# Side-chain replacements in an antibody Fv against YajD

The target is the putative HNH nuclease YajD from Bacillota.

Target sequence: MNKKLYNYIITGDVDKFYNDRIWRKKRRYIIERDNKECQKCKRKGGYSKATCVHHKKHLKEYPLLALDDDNLESLCDTCHNEEHPEKLIKNTKEKFTTEERWE

Starting Fv, with heavy (H:) and light (L:) chains each numbered sequentially: VH: EVQLQQSGTVLARPGTSVKMSCKASGYDIKIFAMHWVKQRPGQGLEWIGSIVLKIDEINYKQKFKGKAKLTAVTSASTAYMEVNSLTNEDSAVYYCTRFYSSGTFYYWGQGTLVTVSA VL: DIQMTQTTSSLSASLGDRVTIGCRASQDIKKRLNWYQQKPDGAVRLLIYYADKLHSGVPSRFSGSGSGTHFSLTISNLEQEDIGTYFCHQSRSQLSTFGSGTKLEIK

Modelled complex:
Amino acid sequence: MNKKLYNYIITGDVDKFYNDRIWRKKRRYIIERDNKECQKCKRKGGYSKATCVHHKKHLKEYPLLALDDDNLESLCDTCHNEEHPEKLIKNTKEKFTTEERWE
Amino acid sequence: EVQLQQSGTVLARPGTSVKMSCKASGYDIKIFAMHWVKQRPGQGLEWIGSIVLKIDEINYKQKFKGKAKLTAVTSASTAYMEVNSLTNEDSAVYYCTRFYSSGTFYYWGQGTLVTVSA
Amino acid sequence: DIQMTQTTSSLSASLGDRVTIGCRASQDIKKRLNWYQQKPDGAVRLLIYYADKLHSGVPSRFSGSGSGTHFSLTISNLEQEDIGTYFCHQSRSQLSTFGSGTKLEIK
């Protein structure tokens, strides 16, 4: 975790955070740690391919935990949407954005 | 319950220094930034700076660089601010406040009154 | 630095009134604007964050609006406990700045 990424988070520059090389490297590491599978589906005895990395303690509330391995888990889109139900109402036009949610 | 308890009132002479404390309870001071705010009598709030222990980052508003020094002792769960070379312009209430979600100051200390008189 | 301007330094109003306090930023801060109340004893609390979101435990008679450079705080059905000074605060930059404050008094 460094000053640049911390500042992106606290100023609300979410696109800069998710596009940063340090986040992209961490994201790749966590997906490999999780065997490229959704951890929530795995706990339920199922399988789905991971499509994103989720912050257990949300990014805007816990900016200093943004890169902590224990705060990160891989999810599929369905499980990720369950963690962010407020986003489902607004999700019709945002399929083209990076989907690691600010919240 | 999160609480910020600040040290008591200081009466000081011009040219001296004061070091005040902010003891945090109910959370780990390493994982949230601590901010300091100045308020002169009858005036508004003025941001001084921040200390972010997890990333070893200290930030100051330009006018306070060299004037204020922010430190902390994690094992004591306490942040400190030292103000040097005191003048009448340094007479103020000084608040510590914890930075939280969306860039807000949710938790505030009760303030430390510093009075500088010749 | 982003300058925050509160042009009204004090207001006097009656119980039950609706009051609006304005705040202007020197540049676009999107919705990164917060409102705080300072009681006469000096205690400070958060009221509104992200321009229009009500902080937990704050009465719903407080509301915020705006984006970009123009923002307002509205207090409806004014109560005696609302006496104090109201500050806006921008969190768009890492160098936080506050407005000069608007003191609210009850007639």

None of these binders has been made or assayed, so every structure and binding effect is a prediction.

## H:I55→V

H:I55, in CDR-H2, rests against target M1 and Y6. There is reason to expect that shortening it to valine weakens binding, so the starting design remains the baseline.

Valine touches target M1 and N2 but loses Y6, and the salt bridge from H:E57 to target K3 disappears. Isoleucine's extra carbon probably helps it reach the aromatic ring.

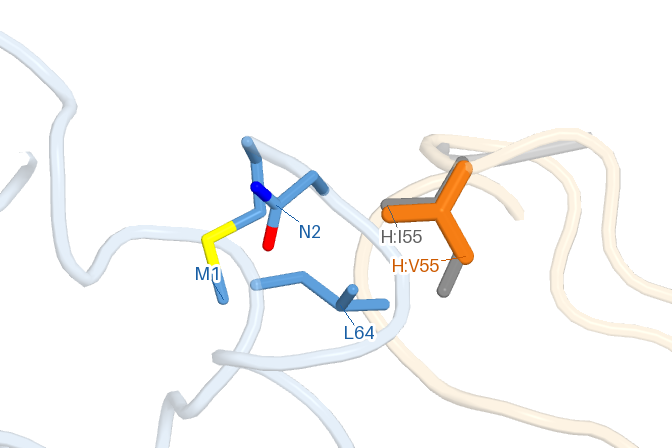
H:I55→V near target M1, N2 and L64, with the old binder laid onto the new pose (old side chain gray, new orange, target residues blue). Only one of the repeated predictions is pictured each time, with dashes for its possible hydrogen bonds; a bond that most other predictions lack is treated as absent in the text.

## H:S101→D

H:S101, in CDR-H3, lies against target E61. In the prediction, the aspartate variant honestly looks like a wash, and serine stays.

Aspartate keeps the contact while bringing two negative charges close together. Solvent exposure may soften their repulsion.

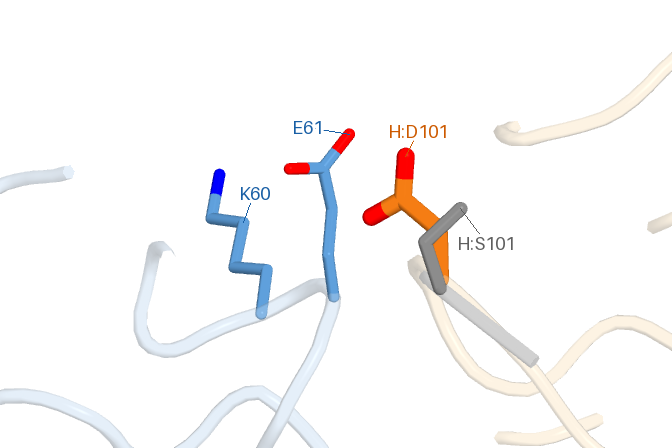
H:S101→D beside target K60 and E61.

## H:F32→I

H:F32, in CDR-H1, contacts target Y62. Of the baseline and the isoleucine variant, the better predicted binder is the variant, which becomes the new baseline.

Isoleucine still meets Y62, while H:I55 gains target L64 and H:F99 gains target E61 and P63. A more compact side chain may let the neighboring loops settle closer.

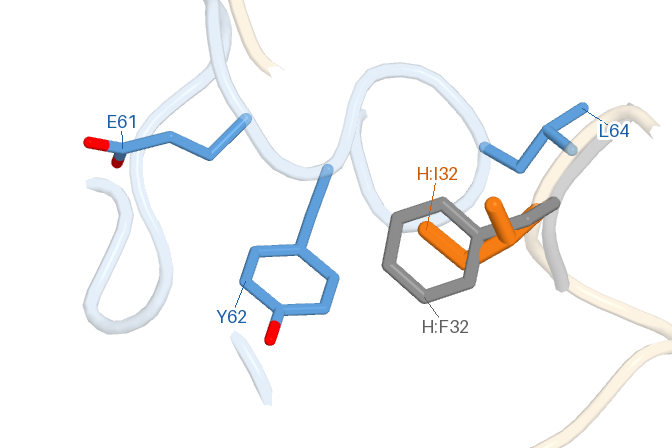
H:F32→I with target E61, Y62 and L64.

## H:I31→K

H:I31, in CDR-H1, leans on target L65. Lysine here is predicted to render the binder far less potent at binding than the baseline, and it is dropped.

No reliable bound arrangement emerges. A plausible cause is that a charged group suits the nonpolar leucine poorly.

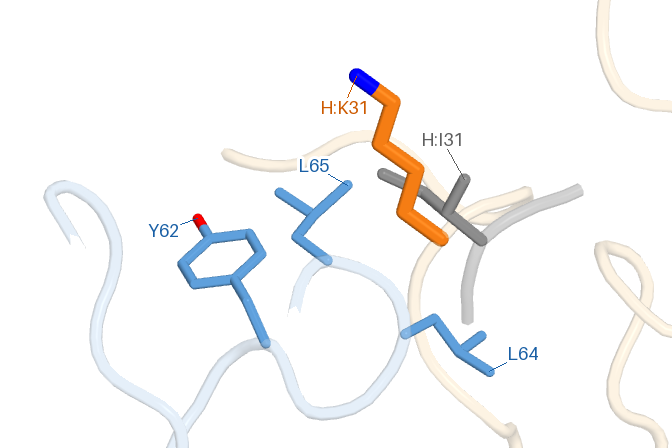
H:I31→K with target Y62, L64 and L65.

## H:S101→A

In the current baseline, H:S101 only grazes target K60 and E61. There is reason to expect that alanine makes binding neither stronger nor weaker, so serine is retained.

Alanine sits against E61. Together with the aspartate result, this suggests that the serine hydroxyl contributes little.

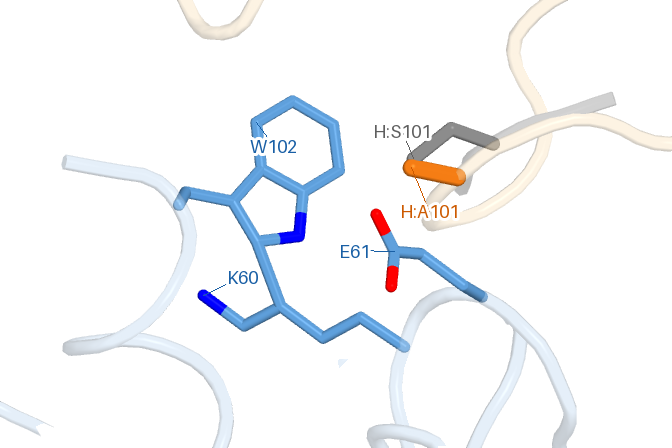
H:S101→A with target K60, E61 and W102.

## H:A33→I

H:A33, in CDR-H1, makes marginal contact with target Y6. Frankly, the isoleucine variant looks like a step backward in predicted binding, and alanine stays.

Isoleucine reaches target Y6, P63 and L64, and other heavy-chain residues gain contacts with target K60, E61 and Y62. However, H:I32 loses Y62, H:I55 loses L64 and H:F99 loses E61. The added bulk seems to gain contacts at the expense of a better existing fit.

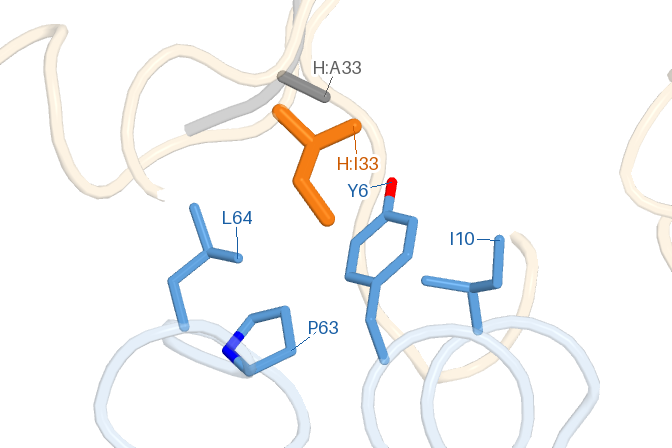
H:A33→I among target Y6, I10, P63 and L64.

## H:I31→F/H:S102→D

H:I31 touches target L65, while H:S102, in CDR-H3, shares a backbone-to-backbone hydrogen bond with target K60. Between the baseline and this double variant, the better predicted binder is the baseline, by a wide margin.

Phenylalanine keeps the L65 contact, and aspartate forms a salt bridge with K60. H:R98 pairs with target E61 and H:Y100 meets K60 and E61, but H:F99 loses target E61 and P63. The new charge pairs may not repay the disturbed packing, although neither replacement can be blamed alone.

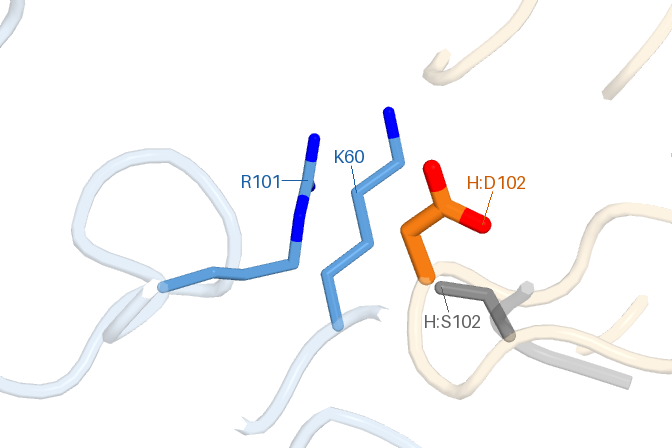
The H:S102→D replacement with target K60 and R101.

## L:R32→H/L:S91→F

L:R32, in CDR-L1, hydrogen-bonds to the backbone of target I10 and lies against T11. L:S91, in CDR-L3, brushes both. The pair may leave the binder less potent than the baseline in modelled binding, and it is not kept.

Histidine bonds to the T11 backbone instead. Phenylalanine contacts target T11 and W102, and that tryptophan also meets H:S102 and L:Y50. Either losing the arginine or accommodating the phenyl ring could be the cost.

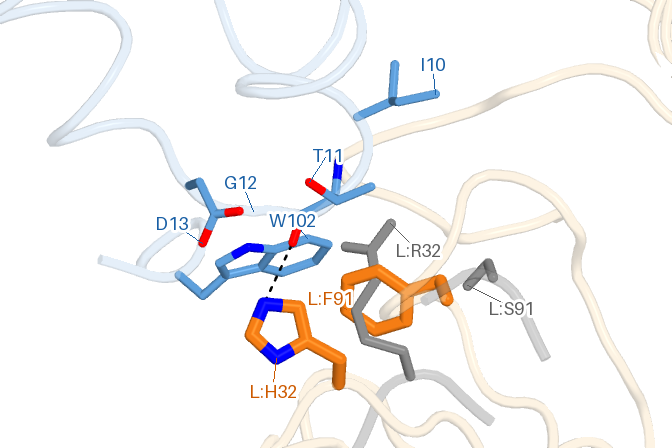
L:R32→H/L:S91→F with target I10, T11, G12, D13 and W102.

## H:I32→L/H:K54→R

H:I32 contacts target Y62. H:K54, in CDR-H2, lies along target L64 and hydrogen-bonds to its backbone. There is reason to expect that these replacements together make binding much weaker, so the baseline stands.

The variant cannot be placed on the target with confidence. Both replacements preserve chemical class, which suggests that shape matters at one or both positions.

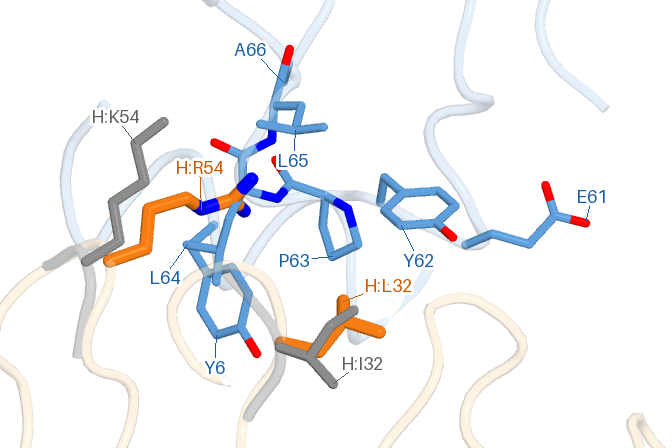
H:I32→L/H:K54→R laid onto the earlier design's pose, near target Y6, Y62, L64 and L65.

## L:S91→R

L:S91 scarcely reaches target I10 and T11. For predicted binding, the arginine variant honestly looks like a draw, and serine remains.

Arginine is just as loosely engaged, although L:R32 gains a hydrogen bond to the T11 backbone and a contact with target G12. The flexible side chain probably finds room without adding much.

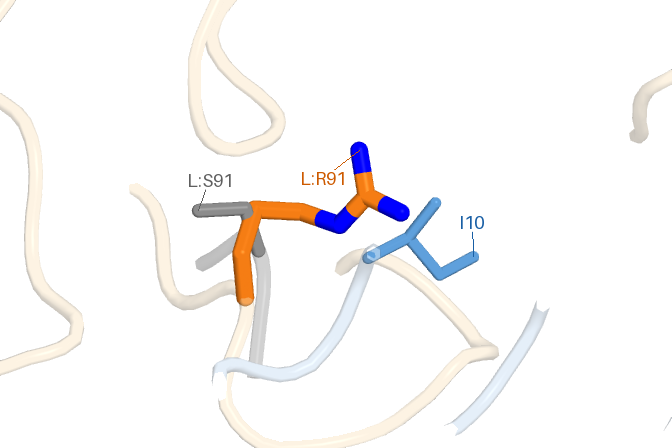
L:S91→R beside target I10.

## H:K54→Y/H:F99→L

H:K54 holds target L64 through packing and a backbone hydrogen bond, while H:F99, in CDR-H3, spans target I10, E61 and P63. Of the baseline and this variant, the baseline is predicted to bind far better, and it is kept.

The variant yields no trustworthy complex. Losing the lysine's hydrogen bond or the phenylalanine's broad face could each matter, but their effects cannot be separated.

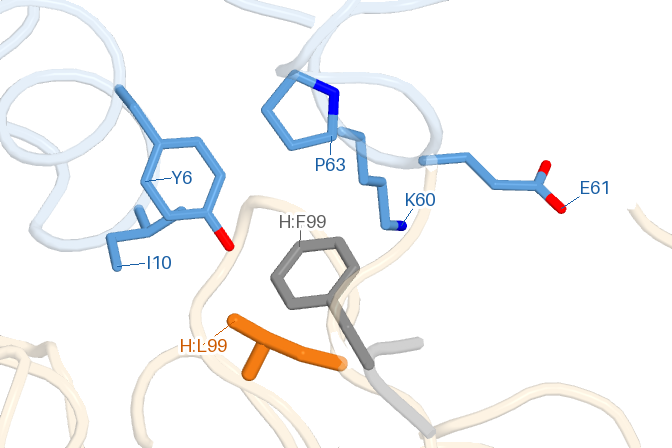
The H:F99→L replacement with target Y6, I10, K60, E61 and P63.

## H:I32→Y

H:I32 sits against target Y62. Tyrosine is expected to render the binder much less potent at binding than the baseline, so isoleucine stays.

The bound geometry becomes uncertain. Since phenylalanine also trails isoleucine, a large ring probably fits poorly here, and the hydroxyl may add to the crowding.

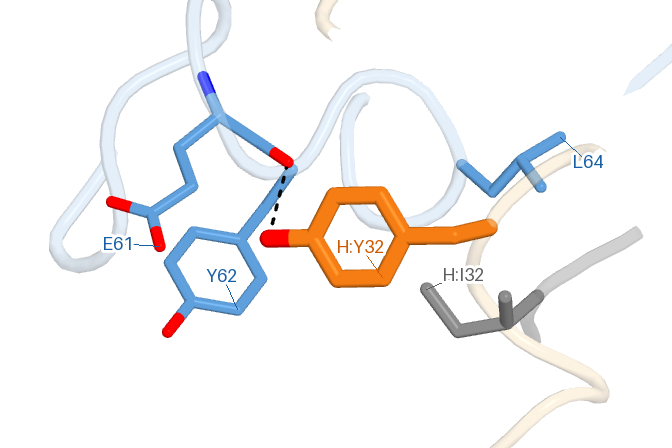
H:I32→Y with target E61, Y62 and L64.

## H:E57→L

H:E57, in CDR-H2, lies against target K3 and forms a salt bridge with it. There is reason to expect that leucine makes binding stronger, and this variant becomes the baseline.

Leucine gives up the charge pair, keeps the K3 contact and adds target Y6. An exposed salt bridge is often worth little, so covering the tyrosine ring and the lysine's hydrocarbon stem is plausibly the better trade.

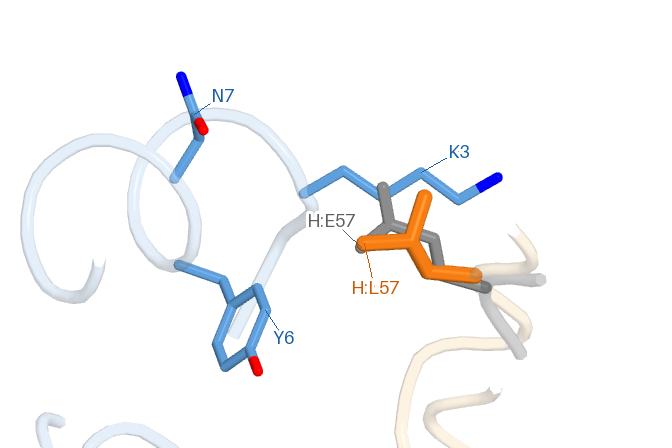
H:E57→L with target K3, Y6 and N7.

## H:I31→L

H:I31 still rests on target L65. In truth, the leucine variant looks like a wash for computed affinity, and isoleucine is retained.

The binder shifts, leaving leucine in faint contact with target L64. An aliphatic residue seems better tolerated than lysine, though the contacts do not explain why losing L65 has no apparent cost.

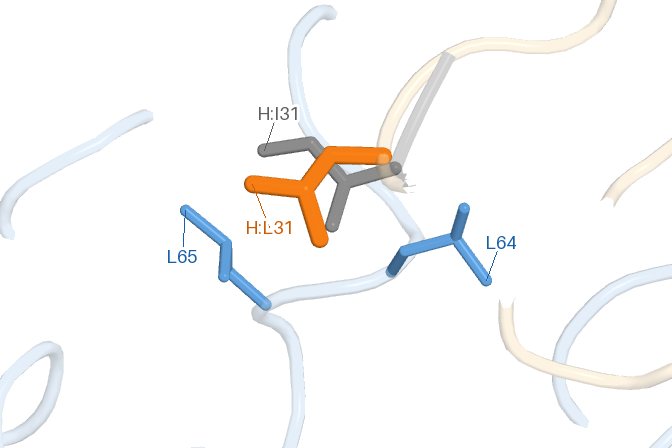
H:I31→L beside target L64 and L65.

## H:A33→Y

H:A33 only skims target Y6. Between the baseline and the tyrosine variant, the far better predicted binder is the baseline, so alanine stays.

No dependable binding mode is found. With isoleucine also unfavorable, the likely lesson is that this position has little spare room despite its light contact.

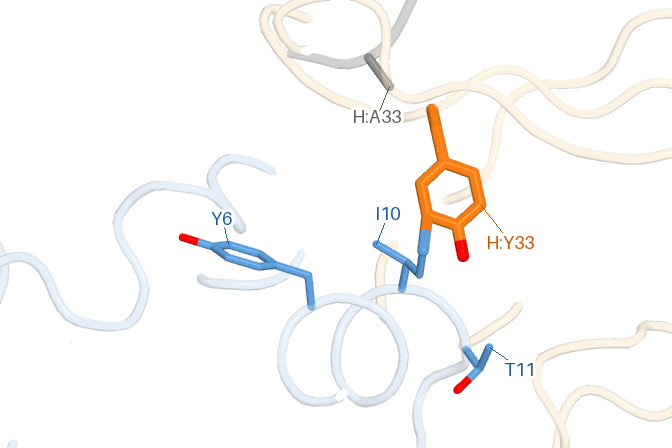
H:A33→Y with target Y6, I10 and T11.

## H:I32→V

Valine trims one carbon from H:I32, which contacts target Y62. By prediction, this may leave the binder about as potent at binding as the baseline, which is unchanged.

Valine only brushes target Y62 and L64. A compact, β-branched shape may therefore matter more here than close contact with Y62.

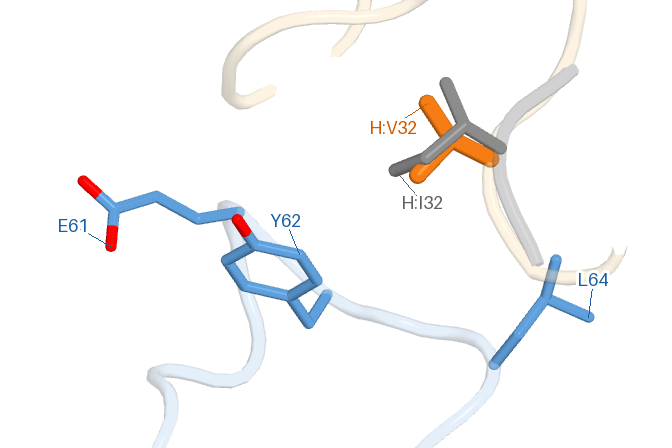
H:I32→V with target E61, Y62 and L64.

## H:F99→Y/H:S102→I

In CDR-H3, H:F99 covers target I10, E61 and P63, and the H:S102 backbone hydrogen-bonds to that of target K60. There is reason to expect that the pair strengthens binding, and both replacements are carried forward.

Tyrosine keeps the ring's contacts and adds a hydrogen bond to the K60 backbone, while isoleucine lies against target G12 and K60. The binder shifts, and H:G103 gains a backbone-to-backbone bond with I10. L:R32 trades its bond to the I10 backbone for one to that of G12, and L:R92 loses its bond to the target T11 backbone. The hydroxyl, the added nonpolar surface or both may account for the gain.

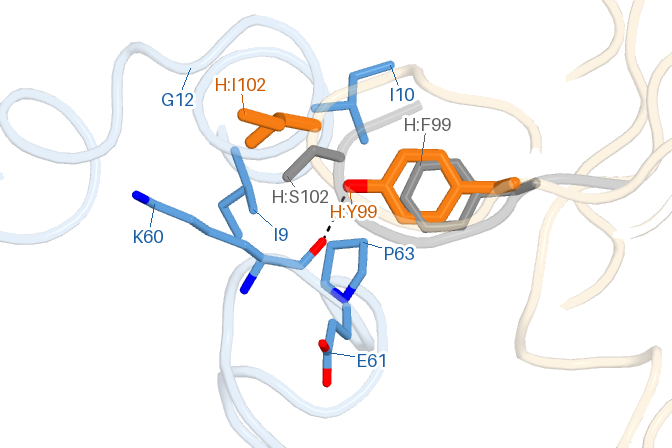
H:F99→Y/H:S102→I with target I10, G12, K60, E61 and P63.

## The final design

The best design carries H:F32→I/H:E57→L/H:F99→Y/H:S102→I. It is predicted to bind far better than the starting Fv, and its interface is modelled with confidence.

Final sequence: VH: EVQLQQSGTVLARPGTSVKMSCKASGYDIKIIAMHWVKQRPGQGLEWIGSIVLKIDLINYKQKFKGKAKLTAVTSASTAYMEVNSLTNEDSAVYYCTRYYSIGTFYYWGQGTLVTVSA VL: DIQMTQTTSSLSASLGDRVTIGCRASQDIKKRLNWYQQKPDGAVRLLIYYADKLHSGVPSRFSGSGSGTHFSLTISNLEQEDIGTYFCHQSRSQLSTFGSGTKLEIK

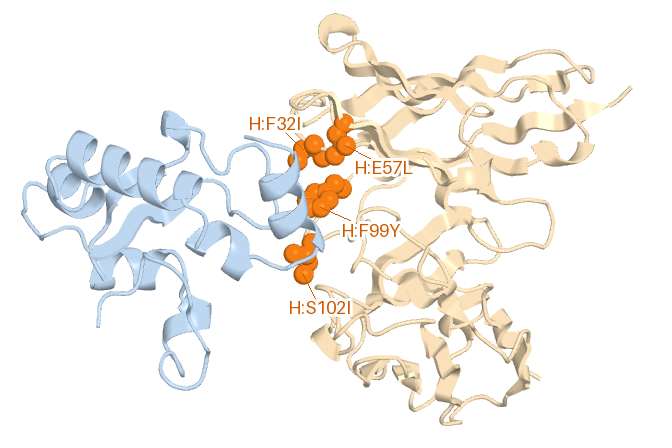
The whole final complex, with the target pale blue, the binder pale orange and the side chains that differ from the start as orange spheres.

## What YajD wants from a binder

The predictions favor a largely nonpolar heavy-chain surface. H:V52, H:I55 and H:L57 surround target Y6, with isoleucine preferred to valine at H:55 and leucine to glutamate at H:57. Near target L65 and Y62, they favor an aliphatic residue at H:31 and a compact, β-branched one at H:32. In CDR-H3, tyrosine at H:99 and isoleucine at H:102 are favored as a pair.

The modelled hydrogen bonds go chiefly to the target backbone, from H:K54, H:Y99, H:G103 and L:R32. L:R92 adds a salt bridge with target D13, and L:Q94 rests on target N7. H:101 and L:91 tolerate the single replacements tried, without benefit.

The predictions argue against bulk at H:33, aromatic rings at H:32 and lysine at H:31. Replacing H:K54 or L:R32 looks risky, although that evidence comes only from double variants. Extra contacts and salt bridges do not reliably improve predicted binding, particularly when they displace existing packing.